Mutating a minibinder against the cobaltochelatase CbiX

The target is the sirohydrochlorin cobaltochelatase CbiX from Betaproteobacteria.

Target sequence: MPLDRDAIVLFAHGSRGARWSEPLLRLQAELLRSHPDLAVPIAYLELQPPTLEESLAALAASGKRRIAVAPVFWARGGHILDDLPGILAAFRQRCPDAEVQVLPVLSELPGITSFLAQAIAGMDAG

Starting binder sequence: GKVELYQEFLEDAKKNPNEKSISYLFLALLDALNYLKKLSKAGSSGKIKKEKKKAKKIIKEMVSILIKAAQQ

Modelled complex:
């Protein structure tokens, strides 16, 4: 799978505790396993550091130039991503040599329905 | 085992179906699928078979909720 990025920020809700963060950490680990040269920091909307702003700044400081933000949110509903344009605009002003793009939310990922259907079918195979 | 954790995510999404609970449920689904894969590699003891059955049931419920959420 070709990635035209040197970093992907997993942007997620803050967790209720360490145990609830385990699935997010597994997603991070899987990305690192399949793309060992990719930087995959986790940034949080709320409750715990780092913020998205902090994570983007750290990536730029480390020399990353082609950055994607992957929202680990099911849907675009509500006001969850209302602050994102301002955050990106401030980042672009501060770091004009870096590119930042927002990837689709989880429910809009290509193939998501097929993935879920295959998961159900796989439960009957065993 | 991990099935208890997955059940917590499932119950949260059933009681409080919102963006946060559904997002966590999807993450939990990814972890549960990996767990089932590991159980399948661990052998076929009665204990493992029982745990696999529990995991499969929870996964089916998770996917049902996620499919419904995706259509809204």
């Amino acid at each position: 799978m070709p990635l035209d990025r040197d970093a992907i920020v997993l942007f997620a809700h803050g967790s209720r505790g360490a145990r609830w963060s385990e699935p997010l950490l597994r997603l991070q680990a899987e990305l690192l396993r399949s793309h060992p040269d990719l930087a995959v920091p986790i940034a949080y909307l709320e409750l715990q550091p780092p913020t998205l702003e902090e994570s983007l700044a750290a990536l730029a400081a480390s020399g990353k130039r082609r950055i994607a933000v992957a929202p680990v949110f099911w849907a675009r509903g509500g006001h969850i991503l209302d602050d994102l344009p301002g955050i990106l605009a401030a980042f672009r002003q501060r770091c004009p040599d870096a590119e930042v793009q927002v990837l689709p939310v989880l429910s809009e990922l290509p193939g998501i329905t097929s993935f879920l259907a295959q998961a159900i079918a796989g439960m009957d195979a065993g | 085992g991990k099935v208890e954790l997955y059940q917590e995510f499932l119950e949260d999404a059933k009681k409080n179906p919102n963006e946060k609970s559904i997002s966590y449920l999807f993450l939990a689904l990814l972890d549960a699928l990996n767990y089932l894969k590991k159980l399948s590699k661990a052998g076929s003891s009665g204990k493992i078979k029982k745990e696999k059955k529990k995991a499969k049931k929870i996964i089916k419920e998770m996917v049902s909720i996620l499919i419904k959420a995706a259509q809204q």

All structures and effects on binding here are computed, not measured, and reflect how a structure prediction model judges the interface.

Round 1 makes I22L, S23N and N34D in binder helix 2, and the set scores below the starting design, which remains the baseline. D34 gains a salt bridge to target R26, but L22 only grazes target W74, where I22 packed. N23 trades serine's hydrogen bond to the target W74 backbone for one to V72. Binder E19 also loses its bonds to the target W74 and A75 backbone. Disturbing this loop may outweigh the new charge pair, though no single mutation can be blamed.

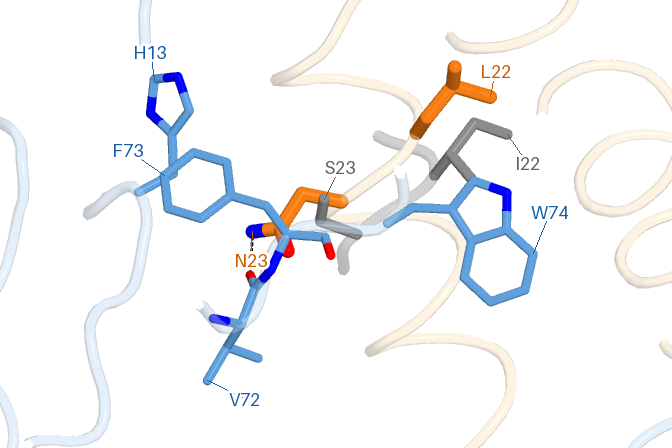
S23N and I22L near target H13, V72, F73 and W74, with old side chains in gray, new ones in orange and target residues in blue. Each close-up shows one of several predicted models, with close polar atoms joined by dashes; the text follows the consensus of the predictions, so the two can differ.

Round 2 reverses a helix 2 charge with K20E, which is predicted to be neutral. The side chain still rests on target H13 and switches its salt bridge from target E46 to R16, while binder E19 loses its bonds to the target backbone. Having partners of both signs nearby may make either charge acceptable. K20 stays.

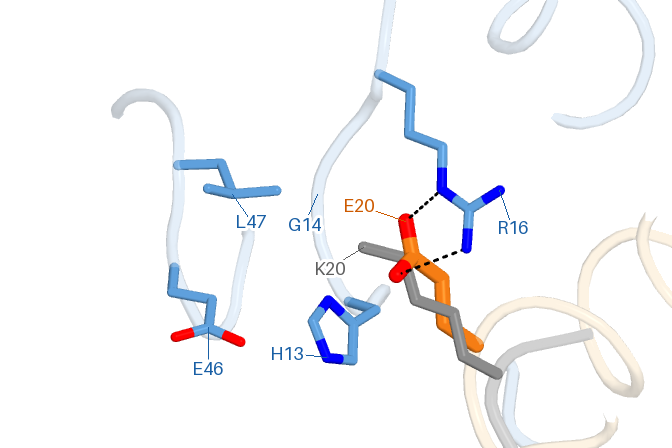
K20E with target H13, R16 and E46.

Round 3, S23Y, is computed to be unfavorable and is dropped. Tyrosine lies against target H13, V72 and F73 and bonds to the H13 backbone, giving up serine's bond to W74. The binder shifts, and its helix 1 loses contacts with target R19 and P23. The ring is probably too bulky to fit beside this loop in the original pose.

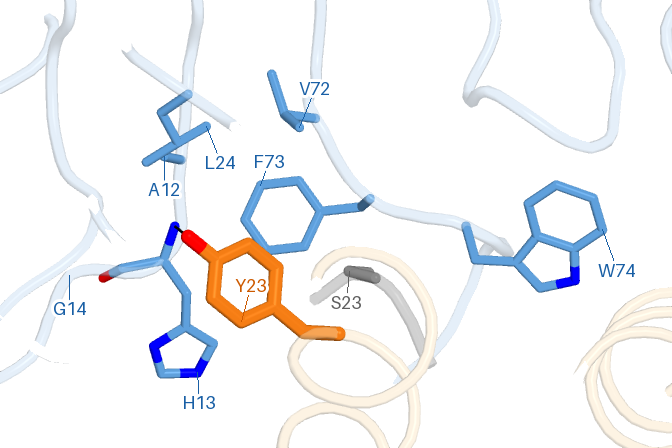
S23Y with target H13, V72, F73 and W74.

Round 4 shortens a helix 1 acid with E8D and scores level with the baseline. Aspartate keeps the salt bridge to target R19 but loses the hydrogen bond to target W20, suggesting that this bond is dispensable. E8 is retained.

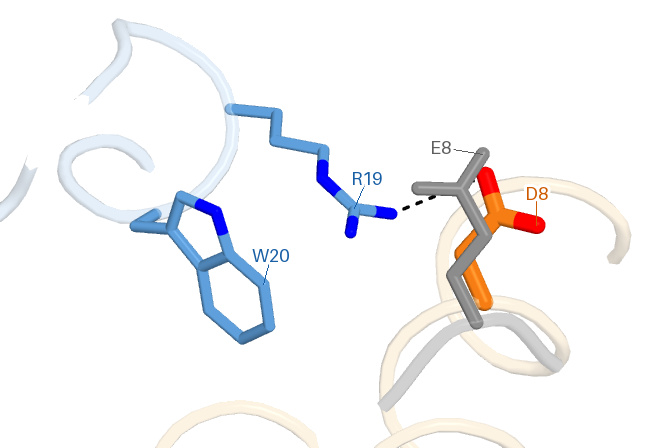
E8D with target R19 and W20.

In round 5, K20R is expected to leave affinity about the same. Arginine still touches target H13 but lacks lysine's salt bridge to target E46. Together with K20E, this suggests that the E46 pairing matters little. The baseline is unchanged.

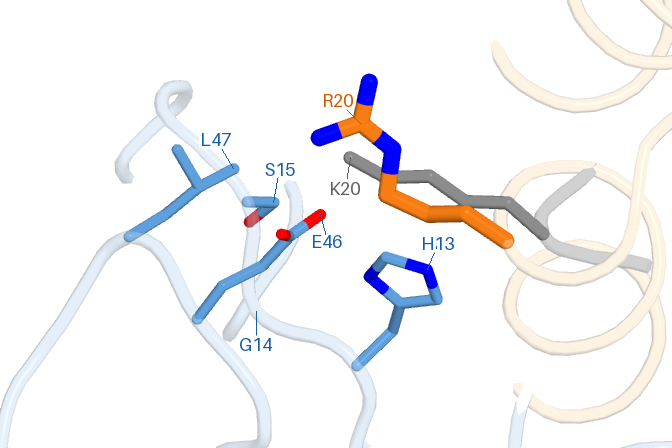
K20R with target H13, G14 and E46.

Round 6 places K56E in helix 3 and is predicted to be neutral. Lysine leans on target M123, whereas glutamate finds no lasting partner, and binder K60 loses its salt bridge to target D124. These contacts appear to be peripheral. The mutation is not kept.

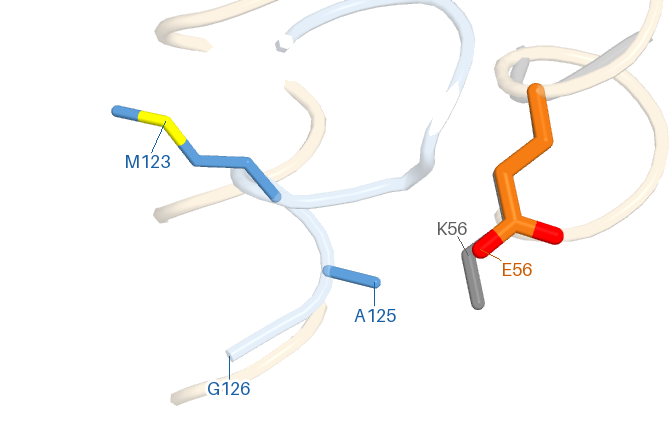
K56E with target M123, A125 and G126.

Round 7 tries E19D in helix 2, giving a design that is more likely to bind, by the model. Aspartate keeps the hydrogen bonds to the target W74 and A75 backbone, stays against F73 and I80, and adds a hydrogen bond to target H13. Backbone amides are good partners for a carboxylate, and the shorter side chain may hold it there with less freedom to move. Although binder Y24 loses its bonds to target G14 and S15, D19 enters the baseline.

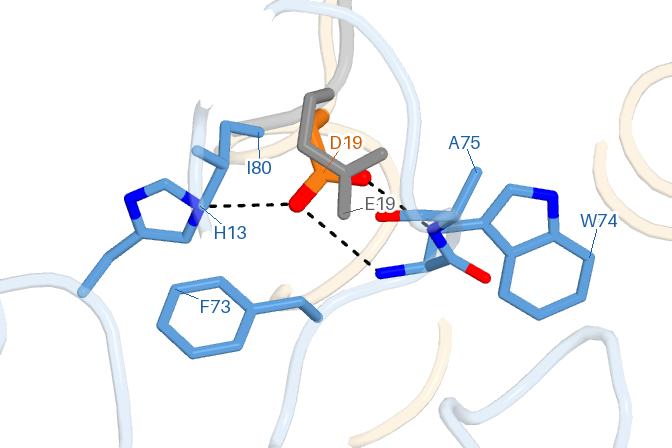
E19D with target H13, F73, W74, A75 and I80.

Round 8 makes K2R at the start of helix 1. It is predicted to be beneficial and is carried forward. Both residues put a positive charge near target R26, but arginine also packs against it. Flat guanidinium groups can stack despite their like charges, which may explain the gain. Binder Y24 also recovers its bond to the target G14 backbone.

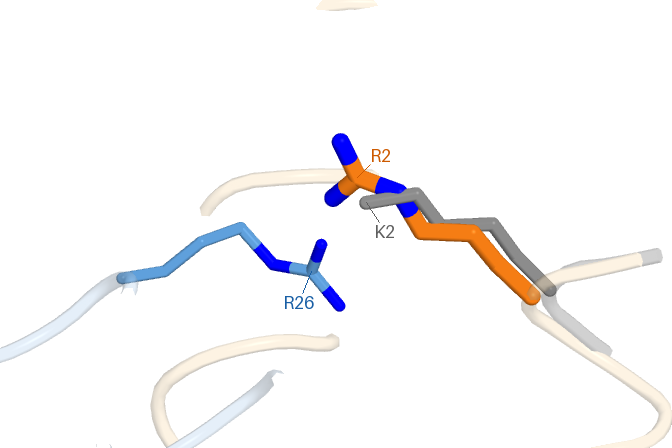
K2R with target R26.

Round 9 combines R2K, D19E and Y24N, and scores far below the baseline. The two reversions remove the packing against target R26 and the side-chain bond to target H13. In helix 2, N24 merely brushes target W20, whereas tyrosine reached the target H13 and G14 backbone and lay against S15. Asparagine is probably too short for that job, but its effect cannot be separated from undoing two earlier gains. The set is discarded.

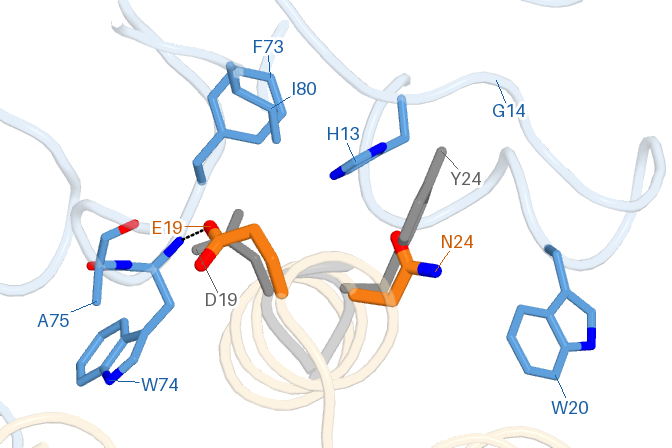
D19E and Y24N with target H13, G14, W20, W74 and A75.

Round 10, F9M in helix 1, is expected to enhance affinity. Methionine covers target W20 and P23 as phenylalanine did, and binder E8 now also settles against W20. A flexible nonpolar chain may follow these two rings more closely than a rigid phenyl group can. M9 joins the baseline.

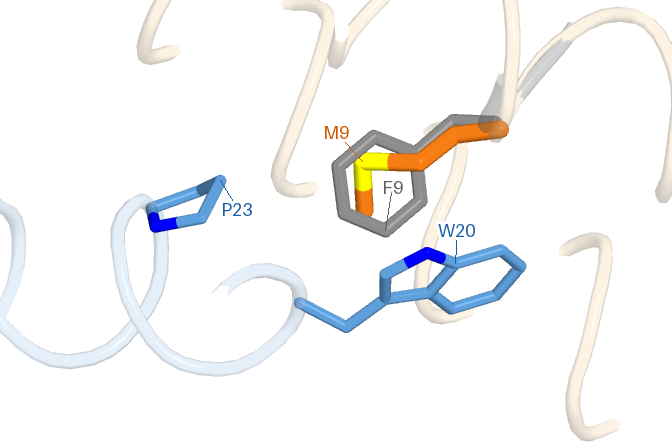
F9M with target W20 and P23.

Round 11 tests R2I, which is computed to be strongly unfavorable. Isoleucine makes no stable contact with the target, so the packing on R26 disappears. Binder L5 also comes away from target E22 and P23, and binder E8 from W20. Arginine's reach seems to help seat helix 1, and R2 stays.

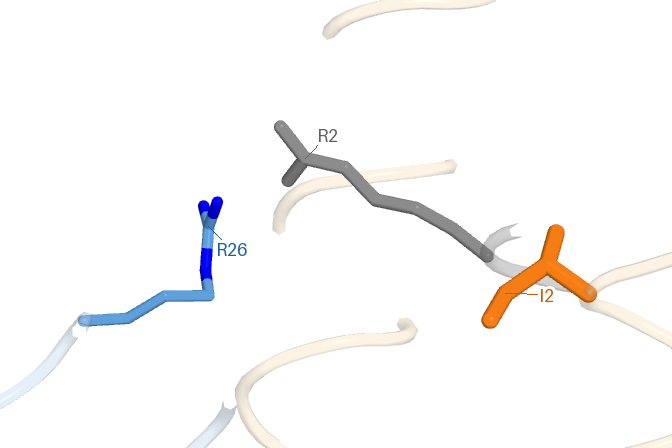
R2I with target R26.

With F26H in helix 2, the round 12 design is less likely to bind, by the model. Phenylalanine sits among target W74, L106, I112 and F115. Histidine gains a hydrogen bond to W74 but leaves the rest of that pocket, and binder D19 loses its bonds to target H13 and W74. A smaller, polar ring appears to be a poor match for these hydrophobic surroundings. F26 is retained.

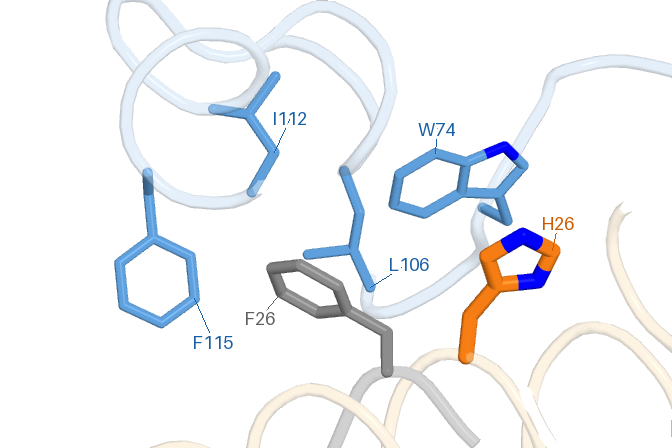
F26H with target W74, L106, I112 and F115.

Round 13 brings M9N, D12F and D19A together and is predicted to be strongly deleterious. N9 keeps target W20 but loses P23, and F12 gives up the W20 contact that aspartate had. A19 touches only target I80, with no side-chain group able to bond to H13 or the W74 and A75 backbone. Any of these losses could contribute, and none of the mutations is kept.

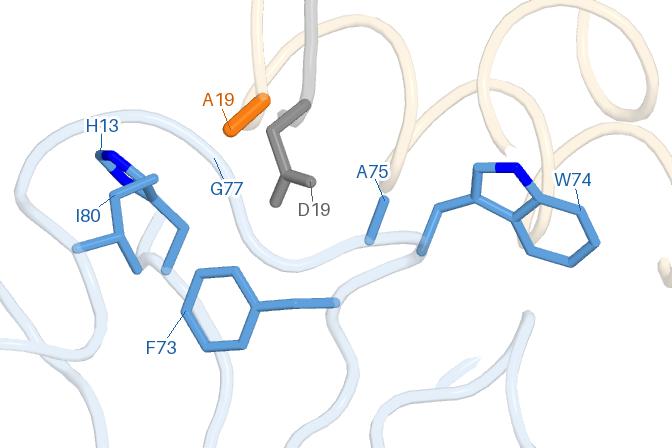
D19A with target H13, W74, A75 and I80.

Round 14 lengthens a helix 2 acid with D31E and scores far below the baseline. Glutamate has the same packing on target P23 and R26 and the same salt bridge to R26, so its own contacts do not explain the drop. The effect may be indirect, since binder R2 stops packing against R26 and binder L5 leaves P23. D31 stays.

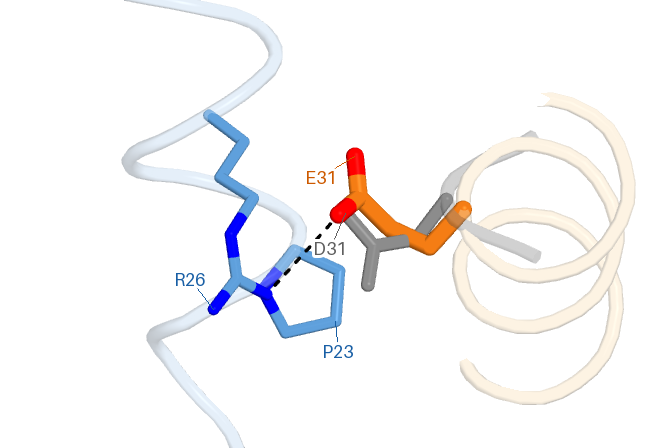
D31E with target P23 and R26.

In round 15, M9V is expected to reduce affinity sharply and is set aside. Valine touches target W20 but no longer P23, and binder L5 and E8 lose neighboring contacts. Phenylalanine and methionine span both target rings, while valine and asparagine do not, suggesting that this position needs length as well as nonpolar character.

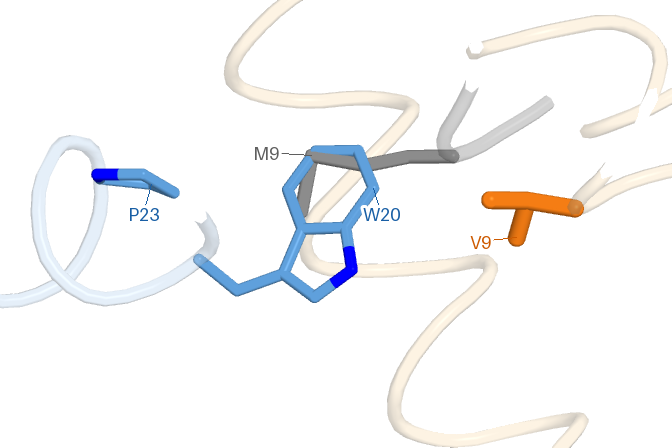
M9V with target W20 and P23.

Round 16 makes R2K, S23T and D31T, a combination computed to be highly unfavorable. T23 preserves the bond to the target W74 backbone and adds contact with H13 and V72. However, K2 loses arginine's packing on target R26, and T31 loses both the R26 salt bridge and the P23 contact. Weakening the patch around R26 is a plausible cause, though crowding by T23 cannot be excluded. The baseline holds.

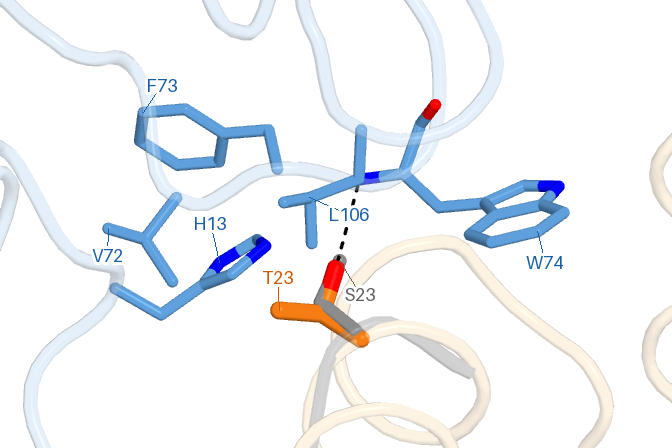
S23T with target H13, V72, F73 and W74.

Round 17 changes helix 3 with V63A, I67L and A70I, and the result scores above the baseline. Where A70 scarcely reached target W74, I70 packs against W74, I112 and L116. L67 keeps target L116 and adds T113, while the smaller A63 gives up L116 but keeps I120. Moving bulk toward the end of the helix may cover this largely hydrophobic surface better. The gain belongs to the group, and all three are carried forward.

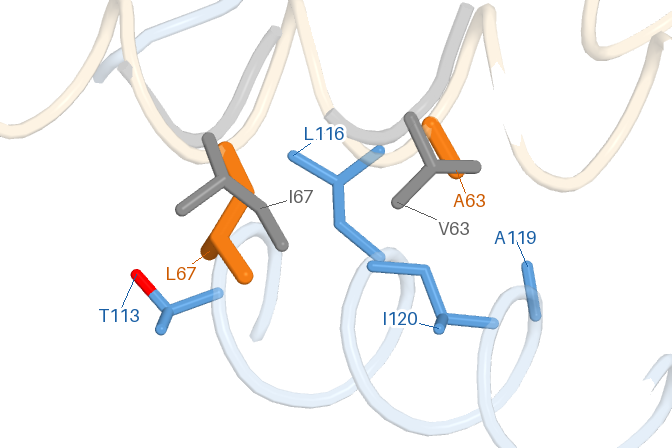
V63A and I67L with target T113, L116, A119 and I120.

Round 18, D31Q, is predicted to be neutral. Glutamine stays against target P23 and R26 and replaces the salt bridge with a hydrogen bond to target E30, so a negative charge is apparently not essential here. The similarly long glutamate of round 14 may have been repelled by E30, although its contacts do not show this. D31 is retained.

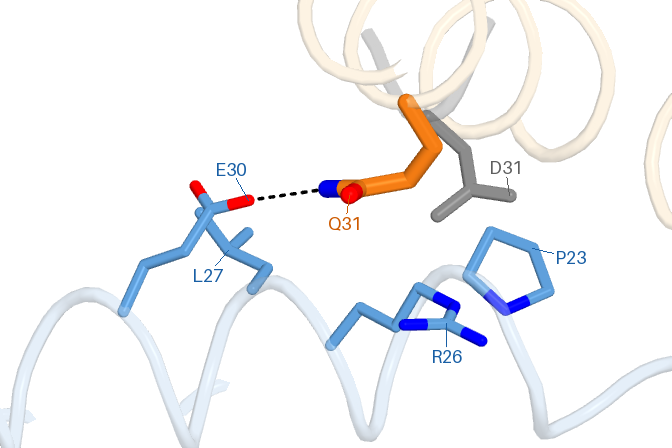
D31Q with target P23, R26, L27 and E30.

Round 19 puts L33N in helix 2 and scores about the same as the baseline. Leucine's packing against target F115 dwindles to a glancing contact, but binder L29 now meets F115 and binder F26 reaches target L109. These neighbors may compensate for the loss. L33 stays.

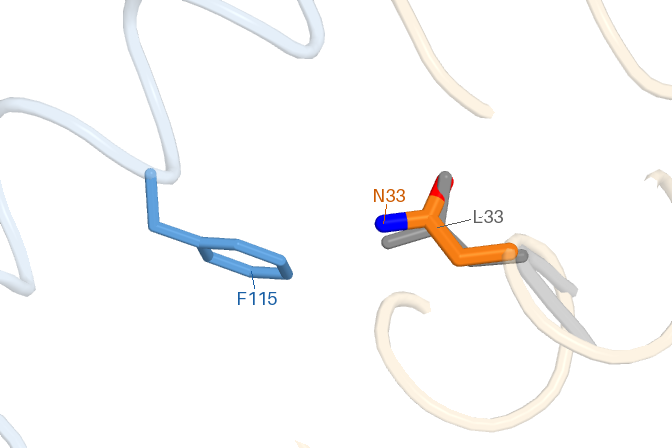
L33N with target F115.

The best design overall is the round 17 baseline, carrying K2R, F9M, E19D, V63A, I67L and A70I. It scores far above the starting design, and its interface is predicted with confidence.

Final binder sequence: GRVELYQEMLEDAKKNPNDKSISYLFLALLDALNYLKKLSKAGSSGKIKKEKKKAKKIIKEMASILLKAIQQ

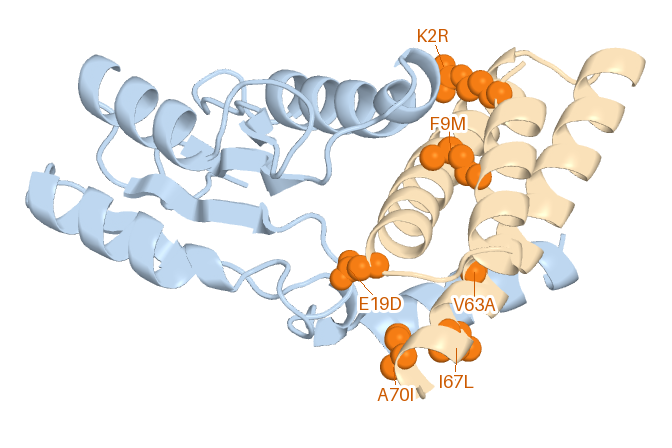
The whole final complex, with the target in pale blue, the binder in pale orange and side chains that differ from the start as orange spheres.

Against this target, the predictions favor short polar side chains beside the W74 loop: aspartate at binder position 19 and serine at 23, both bonding to the target backbone. Binder Y24 reaches the target loop from H13 to S15, though it is never mutated alone. The hydrophobic surface formed by target W74, L106, I112 and L116 is best served by phenylalanine at binder position 26 and by the helix 3 combination of A63, L67 and I70. Around target W20, P23 and R26, the model prefers a long, flexible nonpolar methionine at binder position 9, arginine at 2, and either aspartate or glutamine at 31.

Binder positions 8, 20, 33 and 56 tolerate the substitutions tried. The predictions argue against a bulky ring at 23, histidine at 26, valine at 9, isoleucine at 2 and glutamate at 31. Side-chain length and fit appear to count for more than an added salt bridge or hydrogen bond, especially when that bond comes at the cost of neighboring contacts.